# A minibinder against molybdopterin adenylyltransferase

Target, molybdopterin adenylyltransferase from Eggerthellales: MKFAIITCSDTRTLETDTAGNVLEELIAEKGWTCVSHVVTTDERSLIAQAIVTACGRFEADIVITCGGTGLSPRDVTPEATEDVCDRPVPGIAEGMRAYSMKFTNRAMLSRAMCMQRGKTLVINFPGSEKAVRENWEAVNEVLEHALAMMDGQGH

Starting binder, 87 residues: LEEFAERNWELLQRGRLSKEIKKKGERFFLQLVKLRKRIRKEAKEAGLSEEEAERLFEEIAEPLMKKFLEKLERAVEEEERERRRRR

Predicted structure:
């Protein structure tokens, strides 16, 4: 499986993207490939463009965004995702929040989404290393099956 | 749209662009997103497939994207040339 990572942060660079780096390690531990890892600011248009580029140029099977899922006016990652994706996959986002509730009630404040764009699955993660590990634990085991379903396998 | 998004994003990352240029590139992309959504909605109501709807969007949007990228590339090059002359 090919993954693209998009960190949404006004302050991080690729060199200081600790959450994105943890996610790269987790992907590699599963034997999967990270084909792109970029950092963009919390601008709705730039996040949306990065998602489209990950789907097109990099041909990612799965795009994971890190950050921008809270309640701040600068937290616009769900809106950017909605801008460029086609179909919601609410069960994945619900599952991530339900799992995170085991660790903190603050999980109910997450506005994270999961959506399909063509054959690509786009998933919003929170921006901290701890939250990245927790959300990865929640979803990593269903990703291969989700992609098989998106390809129309299920005969 | 994917080729446009890549090129537009790359241009918006070059050097220290003015806020005005960055805003224009960001706004234009969001306008394309709105246009795509409208066209796909109308195509679905008319009974077109998703593939037919996407093709229709590309036909309408291609000249707009091309024209905008040419203007954006020129503006970026002009700003870079002005900065070199001030050195």
């Amino acid at each position: 499986m090919k993954f693209a990572i998009i960190t949404c942060s006004d302050t991080r660079t690729l060199e200081t993207d600790t959450a994105g780096n943890v996610l790269e390690e987790l992907i590699a531990e599963k034997g999967w490939t990270c084909v792109s890892h970029v950092v963009t600011t919390d601008e709705r248009s730039l996040i949306a463009q990065a998602i489209v580029t990950a789907c097109g140029r990099f041909e990612a099977d799965i795009v994971i965004t890190c950050g921008g899922t809270g309640l701040s006016p600068r937290d616009v990652t769900p809106e950017a995702t909605e801008d460029v994706c086609d179909r919601p996959v609410p069960g994945i986002a619900e599952g991530m929040r339900a799992y995170s509730m085991k660790f903190t009630n603050r999980a109910m404040l997450s506005r994270a989404m999961c959506m399909q764009r063509g054959k690509t699955l786009v998933i919003n993660f929170p921006g901290s290393e701890k939250a990245v590990r927790e959300n990865w634990e929640a979803v990593n085991e269903v990703l291969e099956h989700a992609l098989a379903m998106m390809d129309g396998q299920g005969h | 749209l994917e080729e446009f998004a890549e090129r537009n994003w790359e241009l918006l990352q070059r050097g220290r662009l003015s806020k005005e240029i960055k805003k224009k590139g960001e706004r234009f992309f969001l306008q394309l997103v709105k246009l795509r959504k409208r066209i796909r909605k109308e195509a679905k109501e008319a009974g077109l497939s998703e593939e037919e709807a996407e093709r229709l969007f590309e036909e309408i949007a291609e000249p707009l994207m091309k024209k905008f990228l040419e203007k954006l590339e020129r503006a970026v090059e002009e700003e870079e040339r002005e900065r070199r002359r001030r050195r």

## The site

The site centered on a target helix running through Ser45, Leu46, Gln49, Val52, Thr53 and Arg57, flanked by Glu82, Asp83, Val84, Asp86 and Arg117. Binder helix 1 lay along that helix, while binder helix 2 reached from target Ser45 to the acidic patch at Asp83 and Asp86. All structures and binding outcomes here were computed, not measured.

## The helix 1 face at target Val52 and Thr53

All told, the A5R+V33L variant was predicted to bind far more weakly than the start. Binder Ala5 had sat against target Gln49 and Val52, and binder Val33 against target Asp83. The variant had no reliable binding mode; either larger side chain may have crowded the interface.

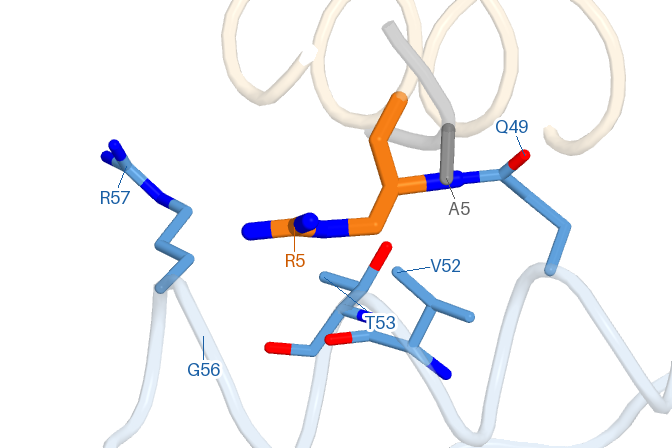
A5R near target Gln49, Val52 and Thr53, with the old side chain gray, the new one orange and target residues blue. Dashes in these pictures mark polar contacts in a single prediction; a bond that most other predictions lack is treated as absent in the text.

Applied to the running best, A5E+L30H+R36M strongly disfavored predicted binding. Again the model could not place the binder with confidence. The edits put a charge at binder position 5, replaced the leucine resting on target Ser45 and removed an arginine paired with target Asp86, so the cause remained open.

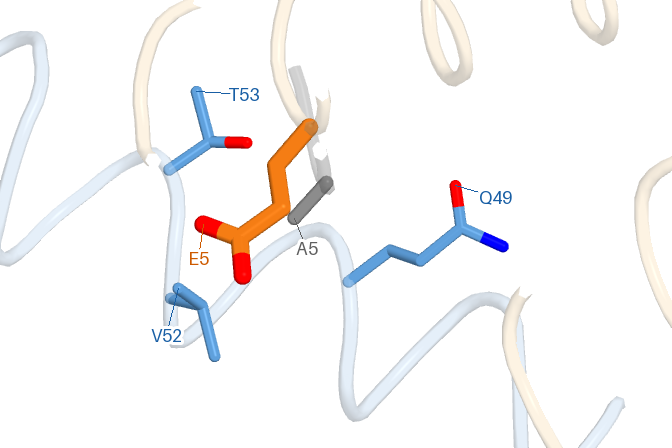
A5E beside target Gln49, Val52 and Thr53.

E2D+E6A was predicted to enhance affinity and became the running best. Binder Asp2 kept the glutamate's contacts with target Val52 and Gly56 and its salt bridge to Arg117. Binder Ala6 gave up a salt bridge to target Arg57 but still touched it and Thr53, adding a backbone hydrogen bond to the latter. Binder Lys37 also paired with target Asp83. Shorter side chains may have let helix 1 settle closer.

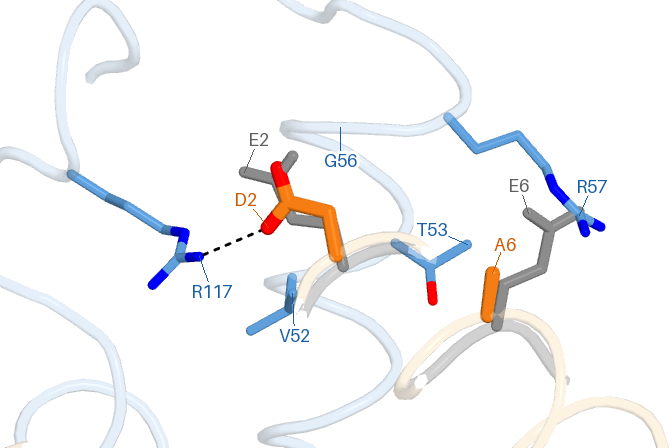
E2D+E6A with target Val52, Thr53, Gly56, Arg57 and Arg117.

## The Leu46 patch and the acidic flank

The A6Q+W9N variant bound much more weakly in the model. Binder Gln6 added a hydrogen bond to target Arg57, but Asn9 lost the tryptophan's packing on target Val38, Leu46 and Gln49. The binder's Asp2 salt bridge and some Glu26 contacts also disappeared. Losing the large nonpolar surface seemed the likelier cause.

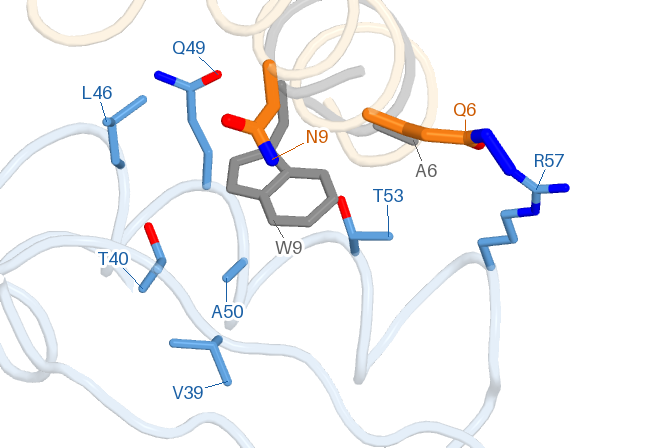
A6Q+W9N among target Leu46, Gln49, Thr53 and Arg57.

Q13F+V33H also weighed heavily against predicted binding. Binder Phe13 reached target Thr40, where glutamine had only grazed Leu46, and binder position 33 shifted from target Asp83 to Val84. Binder Glu26 lost its hold on target Ser45 and Leu46, suggesting that the added bulk displaced helix 2.

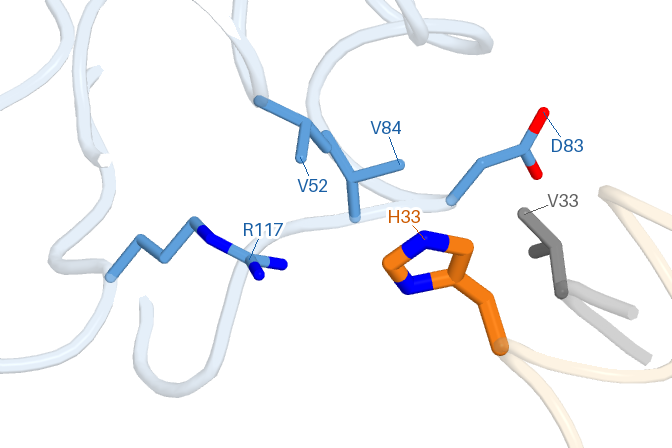
V33H near target Val52, Asp83, Val84 and Arg117.

W9F+A46R+A61T, compared with the running best, was predicted to raise affinity and was carried forward. Binder Phe9 kept target Leu46 and Gln49, trading Val38 for Thr40 and Ala50. Binder positions 46 and 61 had no lasting target contact before or after. A snugger fit of the smaller ring was plausible, though the edits were not separated.

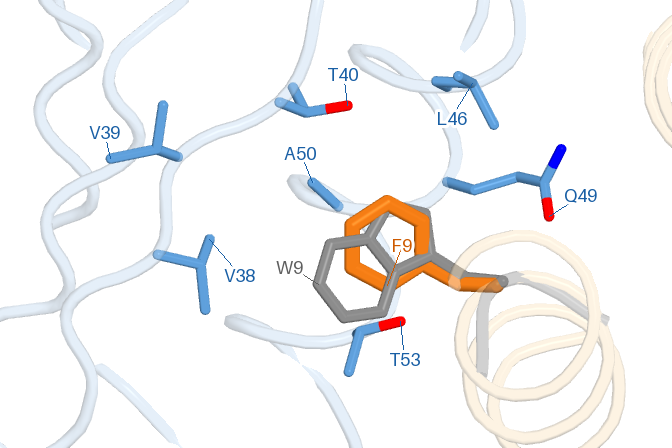
W9F amid target Val38, Thr40, Leu46, Gln49 and Ala50.

Overall, the L1F+V33A variant was predicted to bind more strongly, making it the running best. Binder Phe1 packed on target Val52, which leucine had hardly reached, while Ala33 drew back to a light touch on target Asp83 and Val84. Binder Glu3 gained a salt bridge to target Arg57. Better cover of the nonpolar valine or relief of crowding could explain the gain.

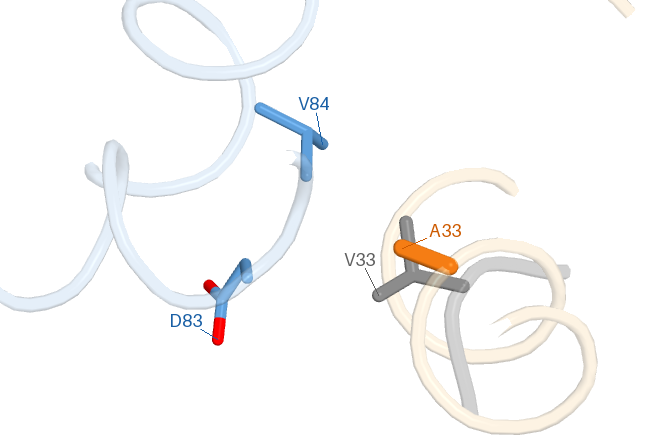
V33A opposite target Asp83 and Val84.

Added to the running best, L12M+E26Q+R40N disfavored predicted binding. Binder Met12 still lay on target Leu46, and Gln26 kept its contacts while removing a negative charge near target Glu43. The clearest loss was the salt bridge that binder Arg40 had by then formed with target Asp86.

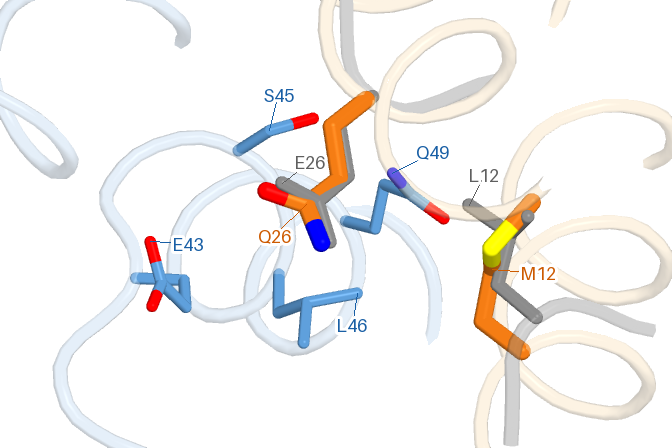
L12M+E26Q near target Glu43, Ser45, Leu46 and Gln49.

## The N-terminus and the charged rims

F1D+D2T+A5P was predicted to reduce affinity sharply, and no dependable complex emerged. All three original binder residues had touched target Val52, and Asp2 had also paired with target Arg117. The edits removed a ring and that pairing, and proline could have distorted helix 1.

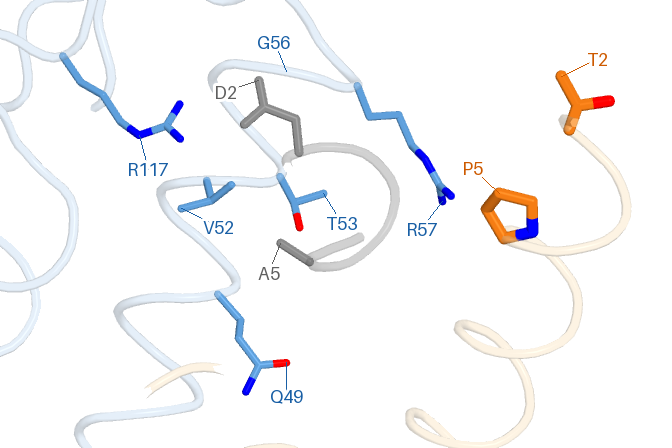
D2T+A5P laid onto the earlier design's pose, near target Val52, Gly56 and Arg117.

The E26F+R40D variant was modelled to bind more weakly. Binder Phe26 kept target Ser45 and Leu46 and added packing on Glu43. Binder Asp40, however, faced target Asp86 with a like charge, and binder Arg36 lost its bridge there too. That repulsion probably outweighed any benefit from the ring.

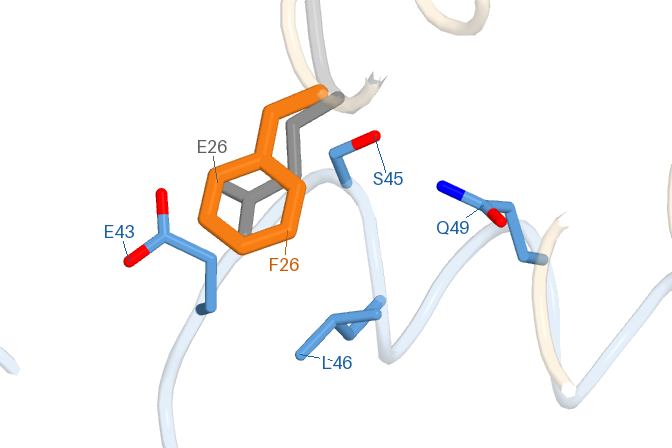
E26F beside target Glu43, Ser45 and Leu46.

A6D+R36K strongly disfavored computed binding. Binder Asp6 gained a salt bridge to target Arg57, but binder Glu3 lost its own, and Phe1 left target Val52. Binder Lys36 dropped the arginine's bridge to target Asp86 while staying near the like-charged Arg117. One new ion pair apparently could not offset these losses.

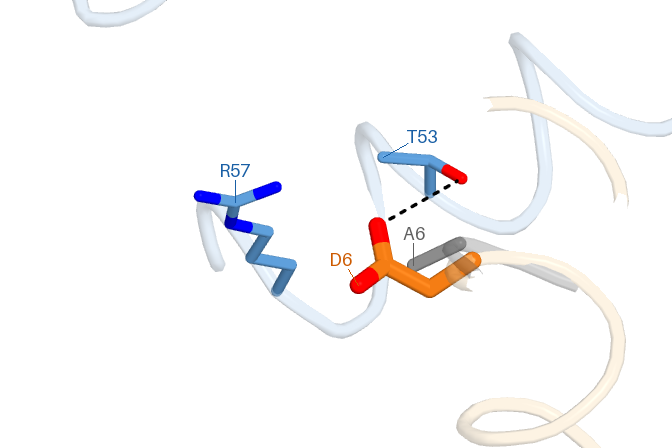
A6D against target Thr53 and Arg57.

D2E+N8R+F9W, relative to the running best, was expected to lower affinity greatly. Binder Glu2 matched the aspartate's contacts, and Arg8 still hydrogen-bonded to target Gln49. Yet Trp9 only brushed that glutamine, losing the phenylalanine's broad packing, and binder Leu12 and Glu26 left target Leu46. The combination seemed to unseat this end of the interface.

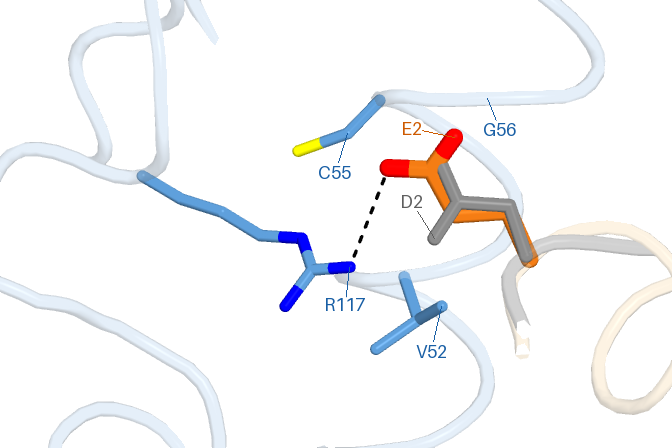
D2E with target Val52, Gly56 and Arg117.

## The scaffold and the residues around Leu46

All told, the G15P+M65R variant was predicted to bind more strongly, and it became the running best. Neither binder position held a persistent target contact before or after, so contacts did not explain the result. Proline may have stiffened the loop following helix 1.

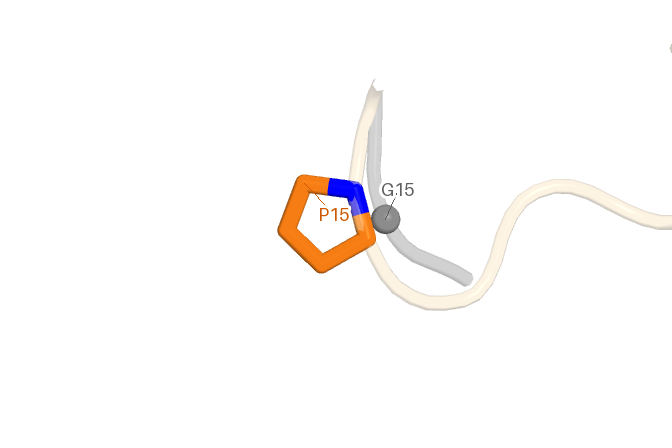
G15P, with no target residue close enough to be drawn.

Applied to that design, L12S+K22R strongly disfavored predicted binding. Binder Leu12 had packed on target Leu46, which serine scarcely reached, and Arg22 lost the lysine's faint contact with the same residue. The target leucine was probably left with too little nonpolar cover.

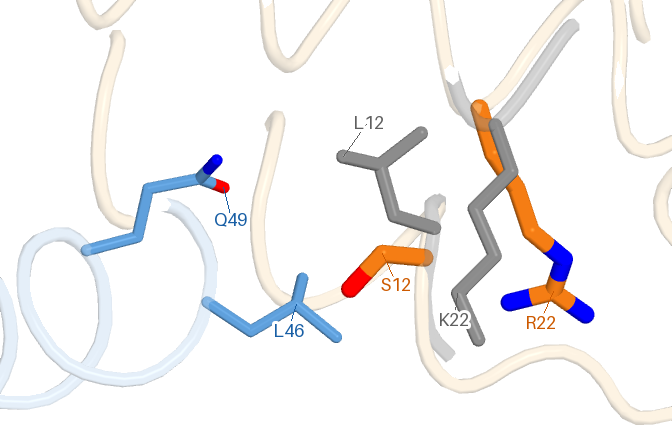
L12S+K22R near target Leu46 and Gln49.

L12S+E42K was likewise predicted to reduce affinity, though less severely. Binder position 42 stayed clear of the target, while Ser12 again made little contact with target Leu46, and binder Phe9 slid from that leucine toward target Val38. The repeat implicated the serine, although it was never tried alone.

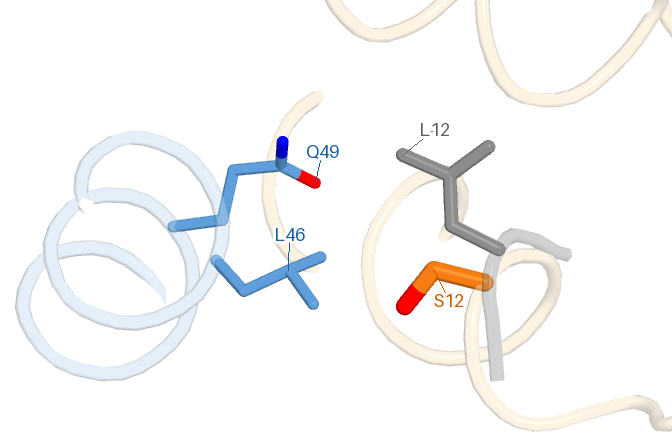
L12S facing target Leu46 and Gln49.

The N8L+F9W variant bound about the same in the model and was not kept. Binder Leu8 replaced a hydrogen bond to target Gln49 with packing. This time Trp9 kept all the phenylalanine's contacts, adding target Val38 and a hydrogen bond to Thr40. Tryptophan could therefore fit, apparently depending on the rest of the binder.

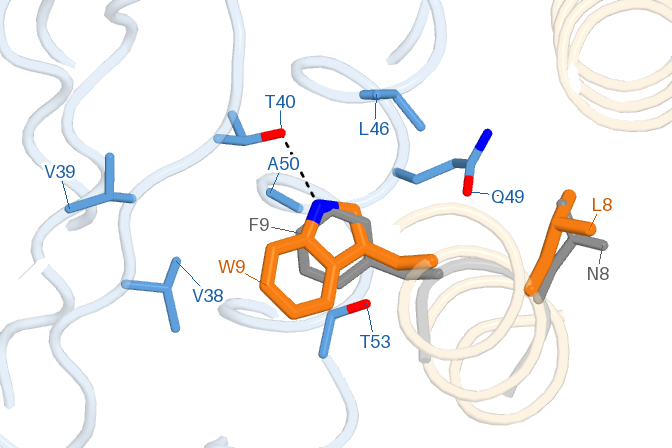
N8L+F9W among target Val38, Thr40, Leu46 and Gln49.

## The Val52 and Asp86 surfaces

On the running best, F1Y+R40A+E50R disfavored predicted binding. Binder Tyr1 only skimmed target Val52, where phenylalanine had packed, and Ala40 lost the bridge to target Asp86. Binder position 50, formerly just grazing target Arg87, paired with Asp86 instead, which evidently was not enough to compensate.

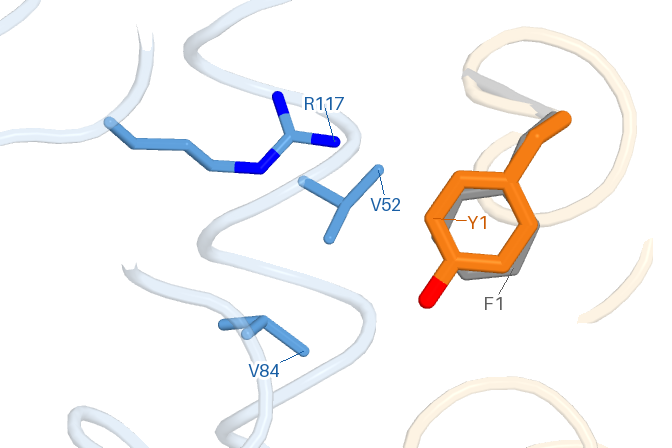
F1Y near target Val52, Val84 and Arg117.

F9E+F29S+K37F was predicted to cut affinity steeply, leaving no credible bound arrangement. Besides binder Phe9, it removed Phe29, which had covered target Ala48, Gln49, Val52 and Val84, and Lys37, which had hydrogen-bonded to the backbone of target Glu82. Turning both rings polar plausibly dismantled the interface core.

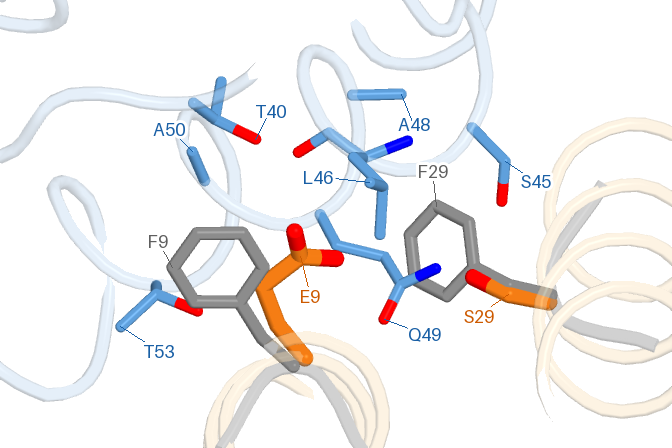
F9E+F29S laid onto the earlier design's pose, near target Leu46, Ala48 and Gln49.

## The resulting complex

The best design overall carried L1F+E2D+E6A+W9F+G15P+V33A+A46R+A61T+M65R. It had a confidently modelled interface and was predicted to bind far better than the start.

Its sequence: FDEFAARNFELLQRPRLSKEIKKKGERFFLQLAKLRKRIRKEAKERGLSEEEAERLFEEITEPLRKKFLEKLERAVEEEERERRRRR

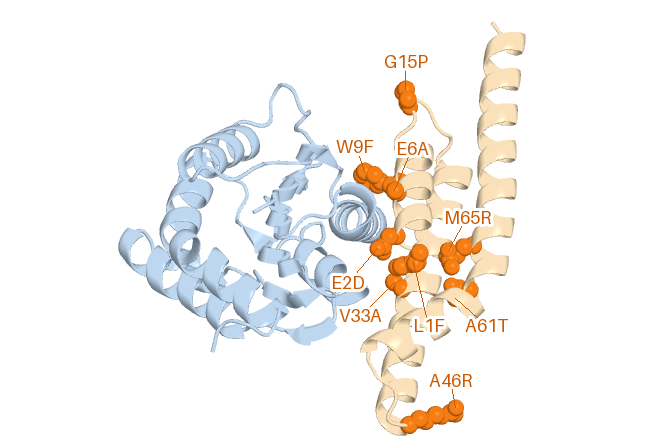
The whole final complex, with the target pale blue, the binder pale orange and side chains that differ from the start as orange spheres.

## What the target wants

Edits always came in groups, so preferences at single positions were inferences. The predictions favored a nonpolar core on the target helix: binder Phe9 and Leu12 over target Leu46, Phe29 across target Gln49 and Val84, and Phe1 on target Val52. Tryptophan at binder position 9 was tolerated only in some contexts. Alanine was favored at binder positions 5, 6 and 33, where there appeared to be little room.

Around that core, the predictions favored complementary charges: binder Asp2 at target Arg117, Glu3 and Glu10 at target Arg57, and Arg36 and Arg40 at target Asp86. Every design that replaced either binder arginine fared worse. Binder Glu26 and Lys37 supplied hydrogen bonds to target Ser45 and Glu82, and neutralizing Glu26 brought no demonstrated gain despite the nearby target Glu43.

The predictions argued against polar replacements at binder positions 9, 12 and 29, bulk, charge or proline at 5, larger residues at 33, an acid facing target Asp86, and any new polar contact that came at the expense of core packing.